Substitutions in a minibinder against bacterial shikimate kinase

Target sequence: MNIVLIGMRGSGKTTVGSILARKLGRELVEMDELIAQMAGMSIPEIVVKHSWAKFRDIEAELTPAISRRNNAIISAGGGVVTRENNIKELKKSGVLVWLNASVNSLLERIGQDPGRPPFVNGRSQRDDMALTLAEREPLYQQAADFIVDTEHKTPEAVAEEIIGFLQEEATDG

Starting binder sequence: SRERYERLRRKMERALEELRRQAAEGEDAETLLRQASKIFRIYLEVREVSGSDEREKAKEIMGDIVDIFLS

The two are predicted to dock like this:
Amino acid sequence: MNIVLIGMRGSGKTTVGSILARKLGRELVEMDELIAQMAGMSIPEIVVKHSWAKFRDIEAELTPAISRRNNAIISAGGGVVTRENNIKELKKSGVLVWLNASVNSLLERIGQDPGRPPFVNGRSQRDDMALTLAEREPLYQQAADFIVDTEHKTPEAVAEEIIGFLQEEATDG
Amino acid sequence: SRERYERLRRKMERALEELRRQAAEGEDAETLLRQASKIFRIYLEVREVSGSDEREKAKEIMGDIVDIFLS
Repeated sequence: MNIVLIGMRGSGKTTVGSILARKLGRELVEMDELIAQMAGMSIPEIVVKHSWAKFRDIEAELTPAISRRNNAIISAGGGVVTRENNIKELKKSGVLVWLNASVNSLLERIGQDPGRPPFVNGRSQRDDMALTLAEREPLYQQAADFIVDTEHKTPEAVAEEIIGFLQEEATDG
Repeated sequence: SRERYERLRRKMERALEELRRQAAEGEDAETLLRQASKIFRIYLEVREVSGSDEREKAKEIMGDIVDIFLS
């Protein structure tokens, strides 16, 4: 069964995903990194050359293939939940874990990334994050099988909480 | 146009066949990655000139590329 980490950019999905992969002896699939490697350009470059809508289409087309992995840790793109079919595909073989964080924490963790286009032109980085999180929060909540509040926790502590959830599910047998 | 779609689709299919041959012959990871990236960029062009039916066929090829990347 795959472990799928969902949440906003800056929520710690890749860092927590790396810790989970190490602790569980599983592979890590970083979806955004895979797209960038396949395109030969960064996500901001894809968006500038094409659009956010095109990037979402690519993301959606990759999701079924990534879902066919077995026992992988999947760090999913922050917008993967905006397409209901992505969630259906990921749930076929995976448990979805939402890494929740405040806007302030997300901004601190992403730091200085001025090259990344906002989702809506003309917005500040803070406003873009806050409005996007508000839009996506119901989608993350609906998609998640488990929610971890990452506020004031180390990535290791977050990973242990996720492992505890998985062990709790498995102890019925 | 339909003509441009057909040329790009055939180009993409030939490039995918070459990737499969390279993988079967044990080419190194950098060689496979460069070929897969080339196919992906052709795929992006296919999407710009194709309708919904043509895009569905191209999605099958996308799945094959991802499988090779992750294998």

The site was a largely helical face of the kinase, where hydrophobic Leu34, Met38, Ile58 and Leu62 lay between charged residues: Lys54, Asp57 and Glu61 on one side, Arg68 and Arg69 on the other. The 71-residue binder met it with its second and third helices.

All structures and binding changes here were computed from modelled interfaces, not measured. Each candidate was made from, and compared with, the reference: the best design up to that point, initially the starting binder. Substitutions always refer to the binder.

1. p.Ala36Ser left predicted binding essentially unchanged. Alanine and serine alike only grazed target Met38, so the added hydroxyl found no evident partner. Binder Leu33 came against target Gln37, but the reference stayed.

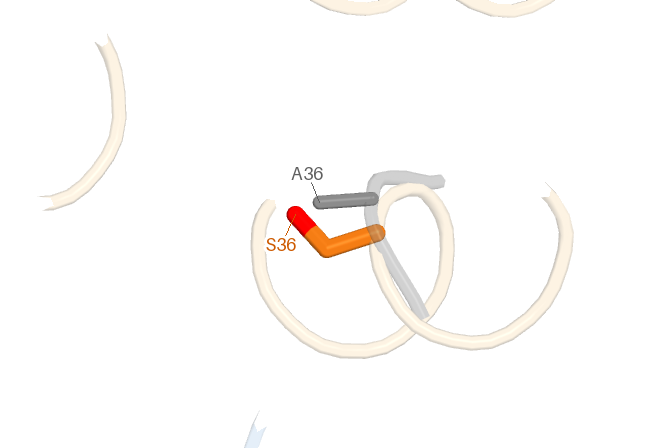
Close-up of p.Ala36Ser, with no target residue near enough to draw; close-ups show old side chains in gray, new ones in orange and target residues in blue. Only one of the repeated predictions is pictured each time, with dashes for its possible hydrogen bonds; the text counts only contacts that most of the models share.

2. p.Glu48Gln + p.Asp67Glu was predicted to bind about as well as the reference and was not kept. Gln48 lost the hydrogen bond that glutamate had made to target His50, while the longer acid at 67 moved its salt bridge from target Arg68 to Arg69. Either these peripheral contacts mattered little or the effects offset each other.

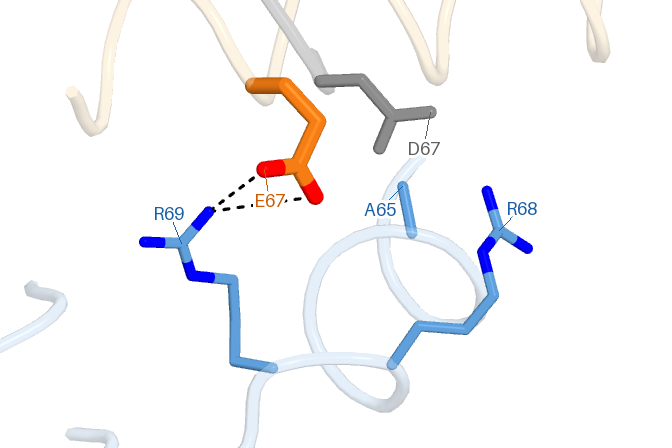
p.Asp67Glu with target Ala65, Arg68 and Arg69.

3. p.Ala36Gly + p.Phe69Tyr made no appreciable predicted difference. Gly36 remained at the fringe of target Met38. Tyr69 still lay against target Leu34 and Met38, giving up phenylalanine's contact with Gln37. Keeping an aromatic ring may have preserved the packing that mattered. Neither substitution was retained.

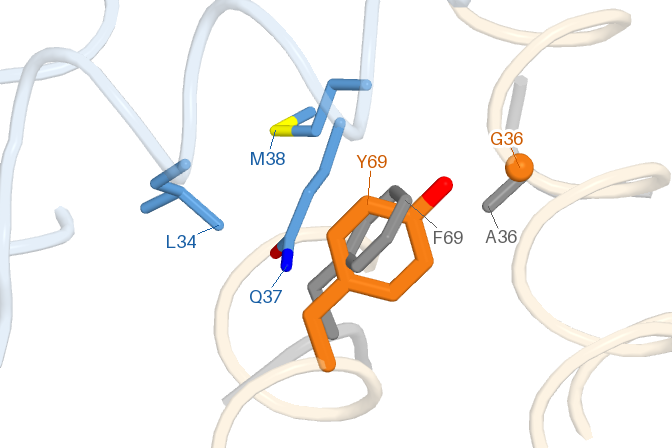
p.Phe69Tyr and p.Ala36Gly with target Leu34, Gln37 and Met38.

4. p.Arg41Tyr + p.Leu70Trp was a poorer predicted binder and was dropped. Arg41 had only skirted target Ala39 and Gly40, whereas Leu70 had nestled against target Val29 and Arg69. The candidate could not be placed reliably. Tryptophan may have been too bulky there, although the substitutions were not tested separately.

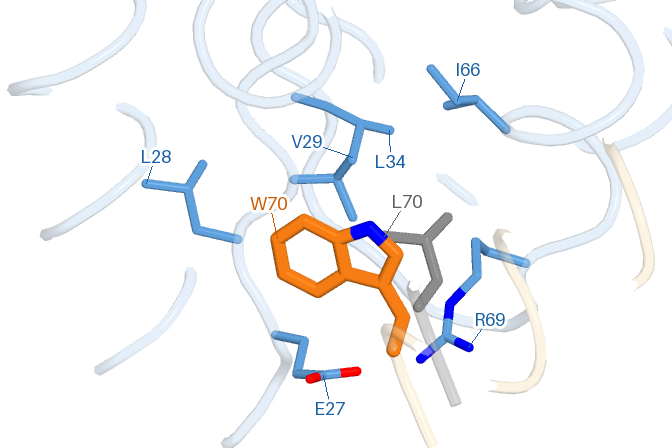
p.Leu70Trp with target residues including Val29, Leu34 and Arg69.

5. p.Ser37Trp + p.Phe69Asn gave a predicted loss and was set aside. Ser37 had hydrogen-bonded to the backbone of target Gln37, and Phe69 had covered target Leu34, Gln37 and Met38. With no dependable model of the new complex, crowding at 37 and lost hydrophobic surface at 69 both remained possible causes.

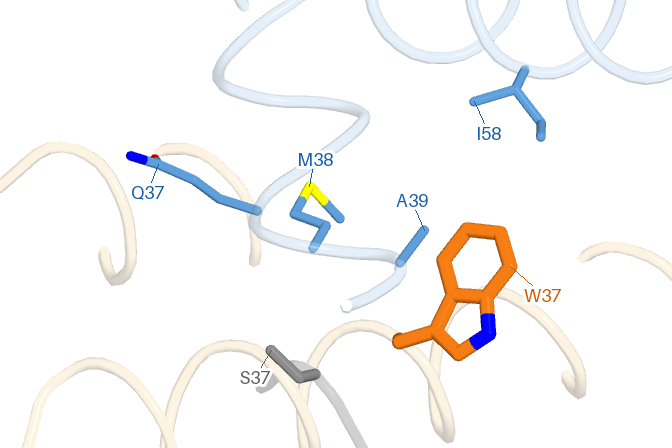
p.Ser37Trp with target Gln37, Met38, Ala39 and Ile58.

6. p.Arg47His produced a large predicted gain and became the reference. In the second helix, Arg47 had formed salt bridges with target Asp57 and Glu61, but had also held its positive charge near target Lys54. The shorter, mostly neutral histidine rested against Lys54 and hydrogen-bonded to Glu61. Relief of charge repulsion plausibly outweighed the lost salt bridges. The wider interface shifted too: binder Ser37 gained hydrogen bonds to the backbone of target Met38 and Gly40, while some packing by binder Tyr43, Met62 and Phe69 was lost.

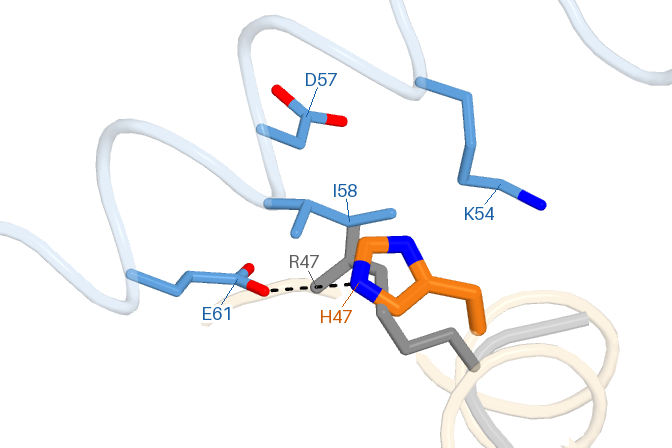
p.Arg47His with target Lys54, Asp57, Ile58 and Glu61.

7. p.Ala36Ser, now alongside His47, was predicted to stabilize the complex and was carried forward. Where alanine had hardly reached target Met38, serine hydrogen-bonded to its backbone. Binder Ser37 gave up its side-chain bonds to the backbone of target Met38 and Gly40. The same substitution had been neutral in candidate 1, suggesting that the shift accompanying His47 had brought a partner within the hydroxyl's reach.

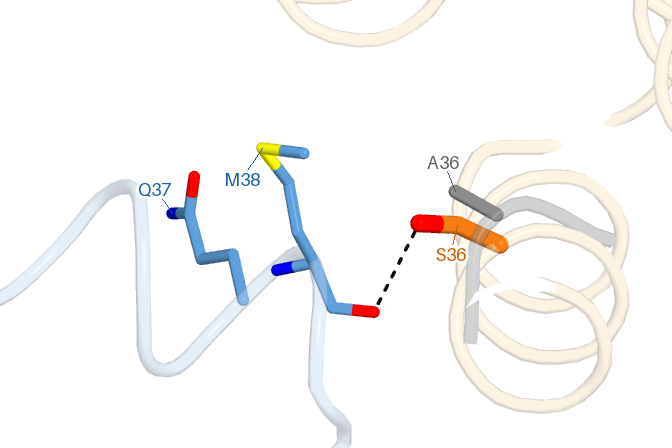
p.Ala36Ser with target Gln37 and Met38.

8. p.Asp67Glu + p.Leu70Ala was predicted to bind worse and was discarded. Glu67 made a salt bridge with target Arg68, which aspartate had only brushed in this reference. Ala70 held on to target Arg69 but lost leucine's contacts with Val29 and Leu34. The missing hydrophobic packing seemed the likelier cause, though neither substitution was isolated.

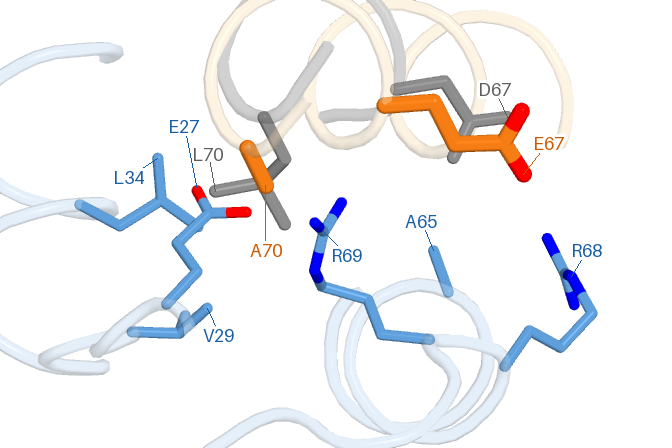
p.Leu70Ala and p.Asp67Glu with target residues including Val29, Leu34, Arg68 and Arg69.

9. p.Val66Trp was predicted to destabilize the complex strongly, so valine stayed. From the third helix, Val66 had fitted among target Leu34, Met38, Ala65 and Ile66. Tryptophan reached target Leu62 but left Ile66, and both the Ser36 hydrogen bond and the backbone-to-backbone bond from binder residue 37 to target Met38 disappeared. The large ring probably pushed the binder out of its close fit.

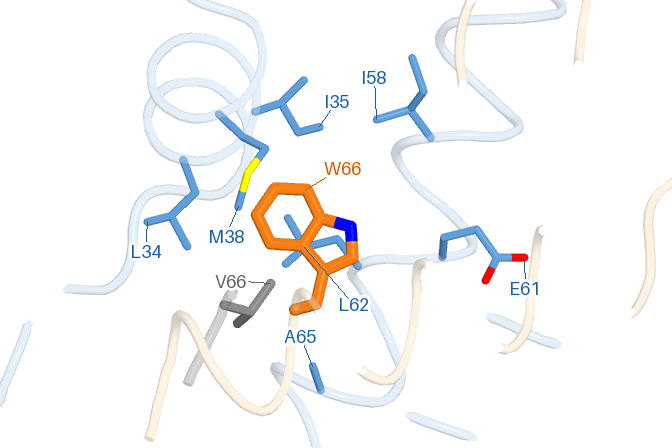
p.Val66Trp with target residues including Leu34, Met38, Leu62 and Ala65.

10. p.Tyr43Phe + p.Leu70Glu brought a large predicted loss and was rejected. Phenylalanine lacked the hydroxyl with which Tyr43 had bonded to target Glu61, and glutamate put a charge where leucine had met target Val29 and Leu34. No trustworthy binding arrangement emerged, and either substitution could have been responsible.

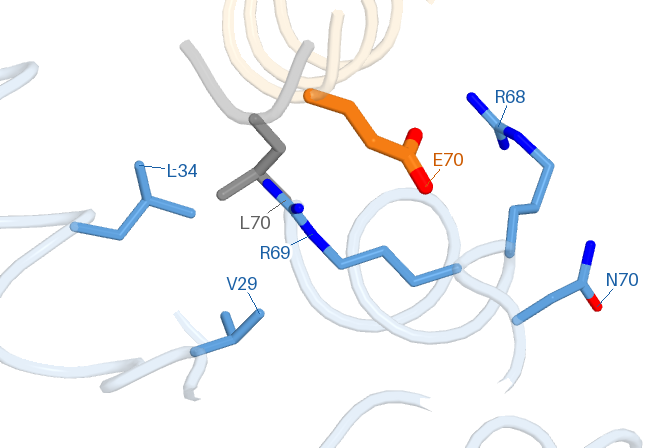
p.Leu70Glu with target residues including Val29, Leu34 and Arg69.

11. p.Ser37Phe + p.Val66Met was a much poorer predicted binder and went no further. The backbone of Ser37 had bonded directly to that of target Met38, and Val66 had occupied the hydrophobic patch beside it. Both replacements needed more room, a possible reason why the binder's position became uncertain.

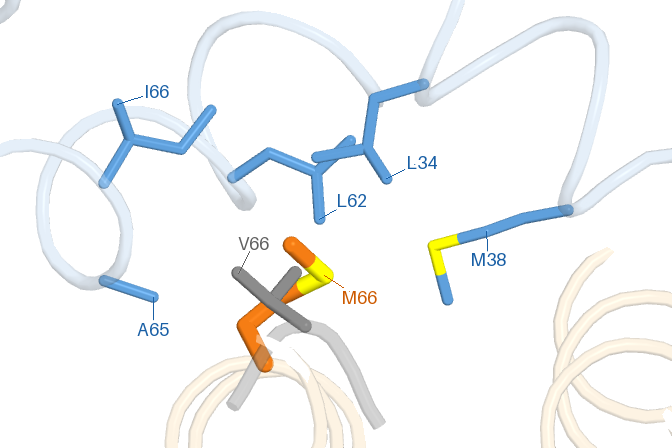
p.Val66Met with target Leu34, Met38, Leu62, Ala65 and Ile66.

12. p.Phe69Pro + p.Leu70Val was predicted to bind far worse and was not adopted. Phe69 had touched target Leu34, and Leu70 had reached Val29, Leu34 and Arg69; neither replacement kept a stable contact. Hydrogen bonds from binder residues 36, 37 and 47 vanished as well. Proline, which cannot donate a helical hydrogen bond, may have distorted the helix end, though the shorter valine could also have contributed.

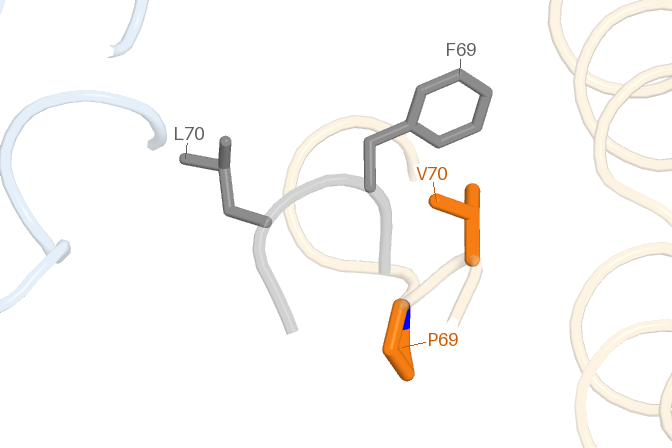
p.Leu70Val and p.Phe69Pro, with the old binder superimposed on the new pose and no target residue near enough to draw.

13. p.Phe40Glu caused a large predicted loss, and phenylalanine was retained. Its ring had lain across target Met38, Ala39 and Ile58, and without it the complex could not be modelled convincingly. Glutamate presumably both removed that hydrophobic cover and brought a charge onto a nonpolar surface.

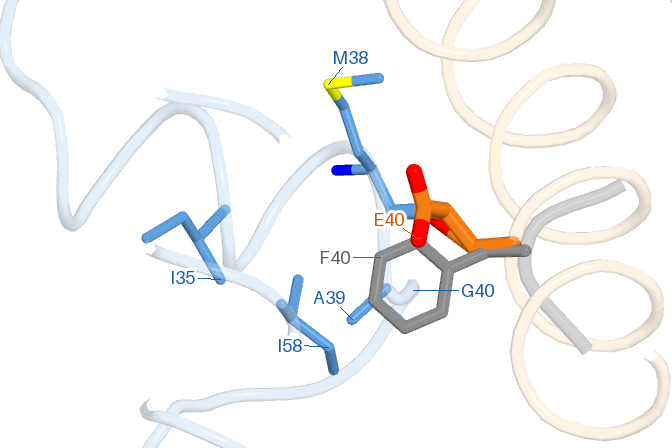
p.Phe40Glu with target residues including Met38, Ala39 and Ile58.

14. p.Val66Ala + p.Ser71Val was predicted to destabilize the complex greatly and was dropped. Terminal Ser71 had scarcely met target Arg69, whereas Val66 had been surrounded by hydrophobic target residues. The candidate had no reliable placement. Alanine may have underfilled that space, but an effect of Val71 could not be excluded.

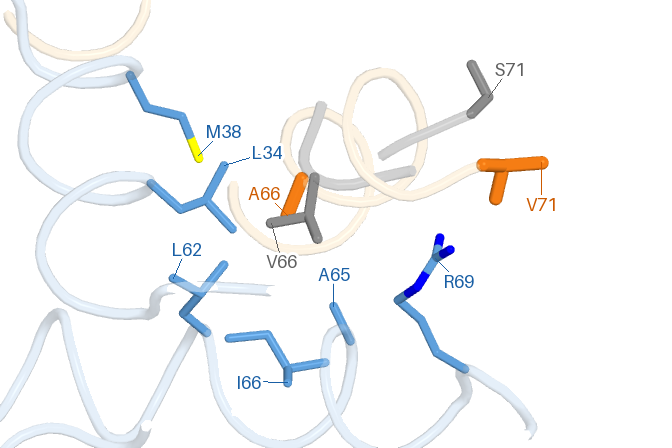
p.Val66Ala and p.Ser71Val with target residues including Leu34, Met38, Ile66 and Arg69.

15. p.Ala29Arg + p.Ser37Ala was a better predicted binder and became the reference. Ala29 had made no lasting contact, while the long arginine reached target Gln37 and hydrogen-bonded to it. Ala37 preserved the backbone-to-backbone bond with target Met38, which needed no hydroxyl, and binder Val66 lost touch with target Leu34. The new bond and alanine's preference for helices could each have helped.

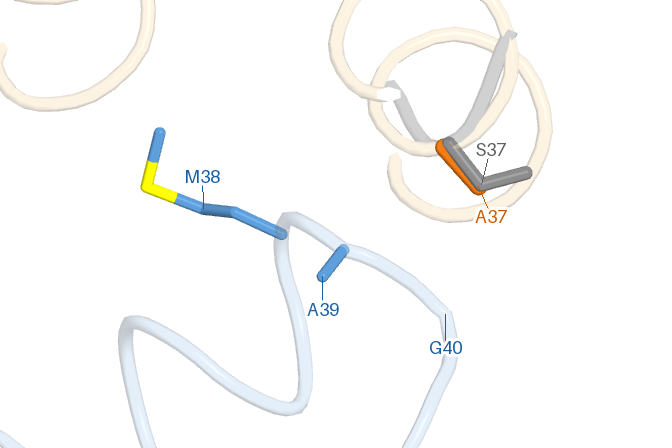
p.Ser37Ala with target Met38, Ala39 and Gly40.

16. p.Val46Ile was neutral for predicted binding and was not kept. Neither side chain engaged the target consistently. Packing shifted elsewhere, with binder Tyr43 meeting target Ile58 and binder Met62 meeting target Leu62, to no net benefit.

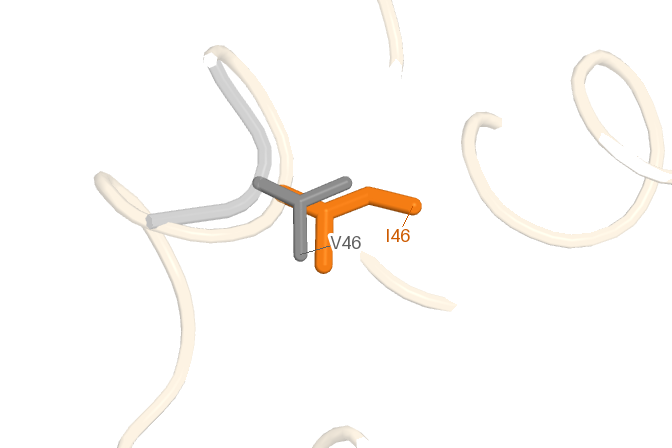
p.Val46Ile, with no target residue near enough to draw.

17. p.Lys59Phe + p.Leu70Gln led to a large predicted loss and was discarded. Phe59 lay against target Glu61 and Pro64, but lacked the positive charge that lysine had offered near that acid. Gln70 hydrogen-bonded to target Arg69 while losing Val29 and Leu34. As in candidate 8, a polar contact came with lost hydrophobic packing, although the two substitutions' shares were unresolved.

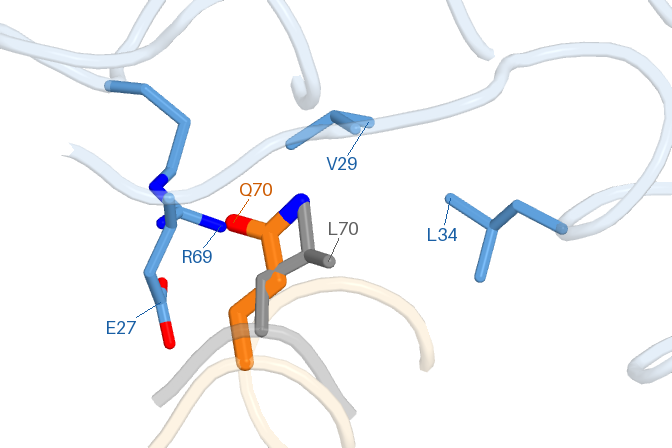
p.Leu70Gln with target Glu27, Val29, Leu34 and Arg69.

18. p.Val66Phe was predicted to bind much worse and was rejected. The ring kept target Met38 but traded valine's contacts with Ala65 and Ile66 for Glu61 and Leu62. Target Glu61 in turn lost its hydrogen bond with binder His47 and its salt bridge with binder Arg55. As with tryptophan, excess bulk appeared to disturb the surrounding interface.

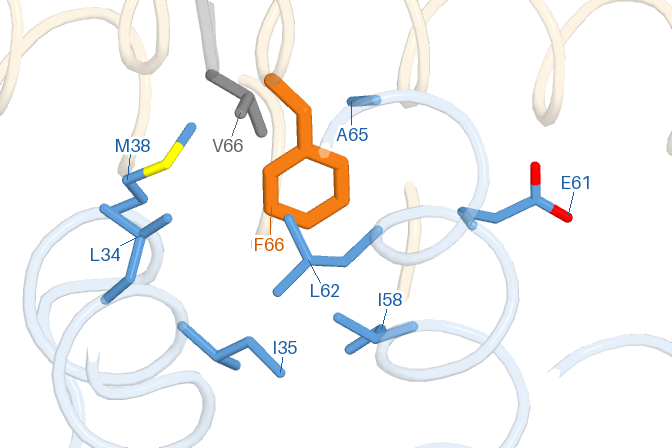
p.Val66Phe with target residues including Met38, Glu61, Leu62 and Ala65.

The best design was candidate 15, carrying p.Ala29Arg + p.Ala36Ser + p.Ser37Ala + p.Arg47His. It was predicted to bind far better than the starting binder, with a confidently modelled interface.

Final binder sequence: SRERYERLRRKMERALEELRRQAAEGEDRETLLRQSAKIFRIYLEVHEVSGSDEREKAKEIMGDIVDIFLS

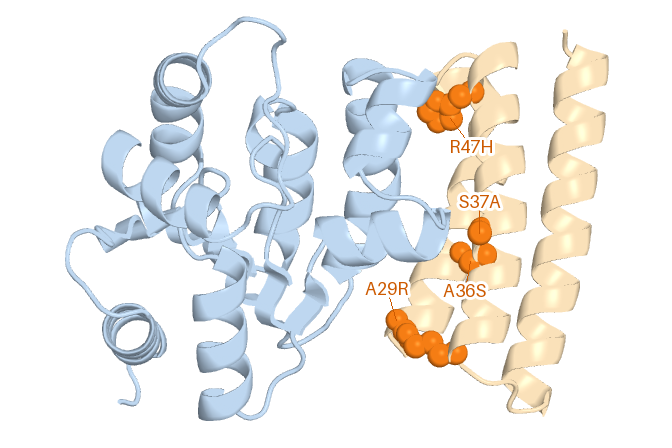
The final complex, with the target in pale blue, the binder in pale orange and side chains differing from the start as orange spheres.

Against this target, the predictions favored a closely fitted hydrophobic center: binder Phe40 over target Met38, Ala39 and Ile58, and compact Val66 against target Met38, Ala65 and Ile66. They disfavored an acid at 40 and large aromatics at 66. Leu70, against target Val29, Leu34 and Arg69, also seemed worth keeping, since every candidate replacing it had a predicted loss, though always with a second substitution.

Around that center, the predictions favored histidine over arginine at binder position 47, bonding to target Glu61 with less positive charge beside target Lys54. Binder Tyr43 and Arg55 supplied further polar partners for Glu61. With His47 present, serine at 36 was preferred for its bond to the target Met38 backbone. Evidence from paired substitutions also supported a small residue at 37 and an arginine at 29 reaching target Gln37, and argued against bulk at 37 or losing the aromatic ring at 69. Additional salt bridges or larger side chains did not by themselves make a better predicted binder.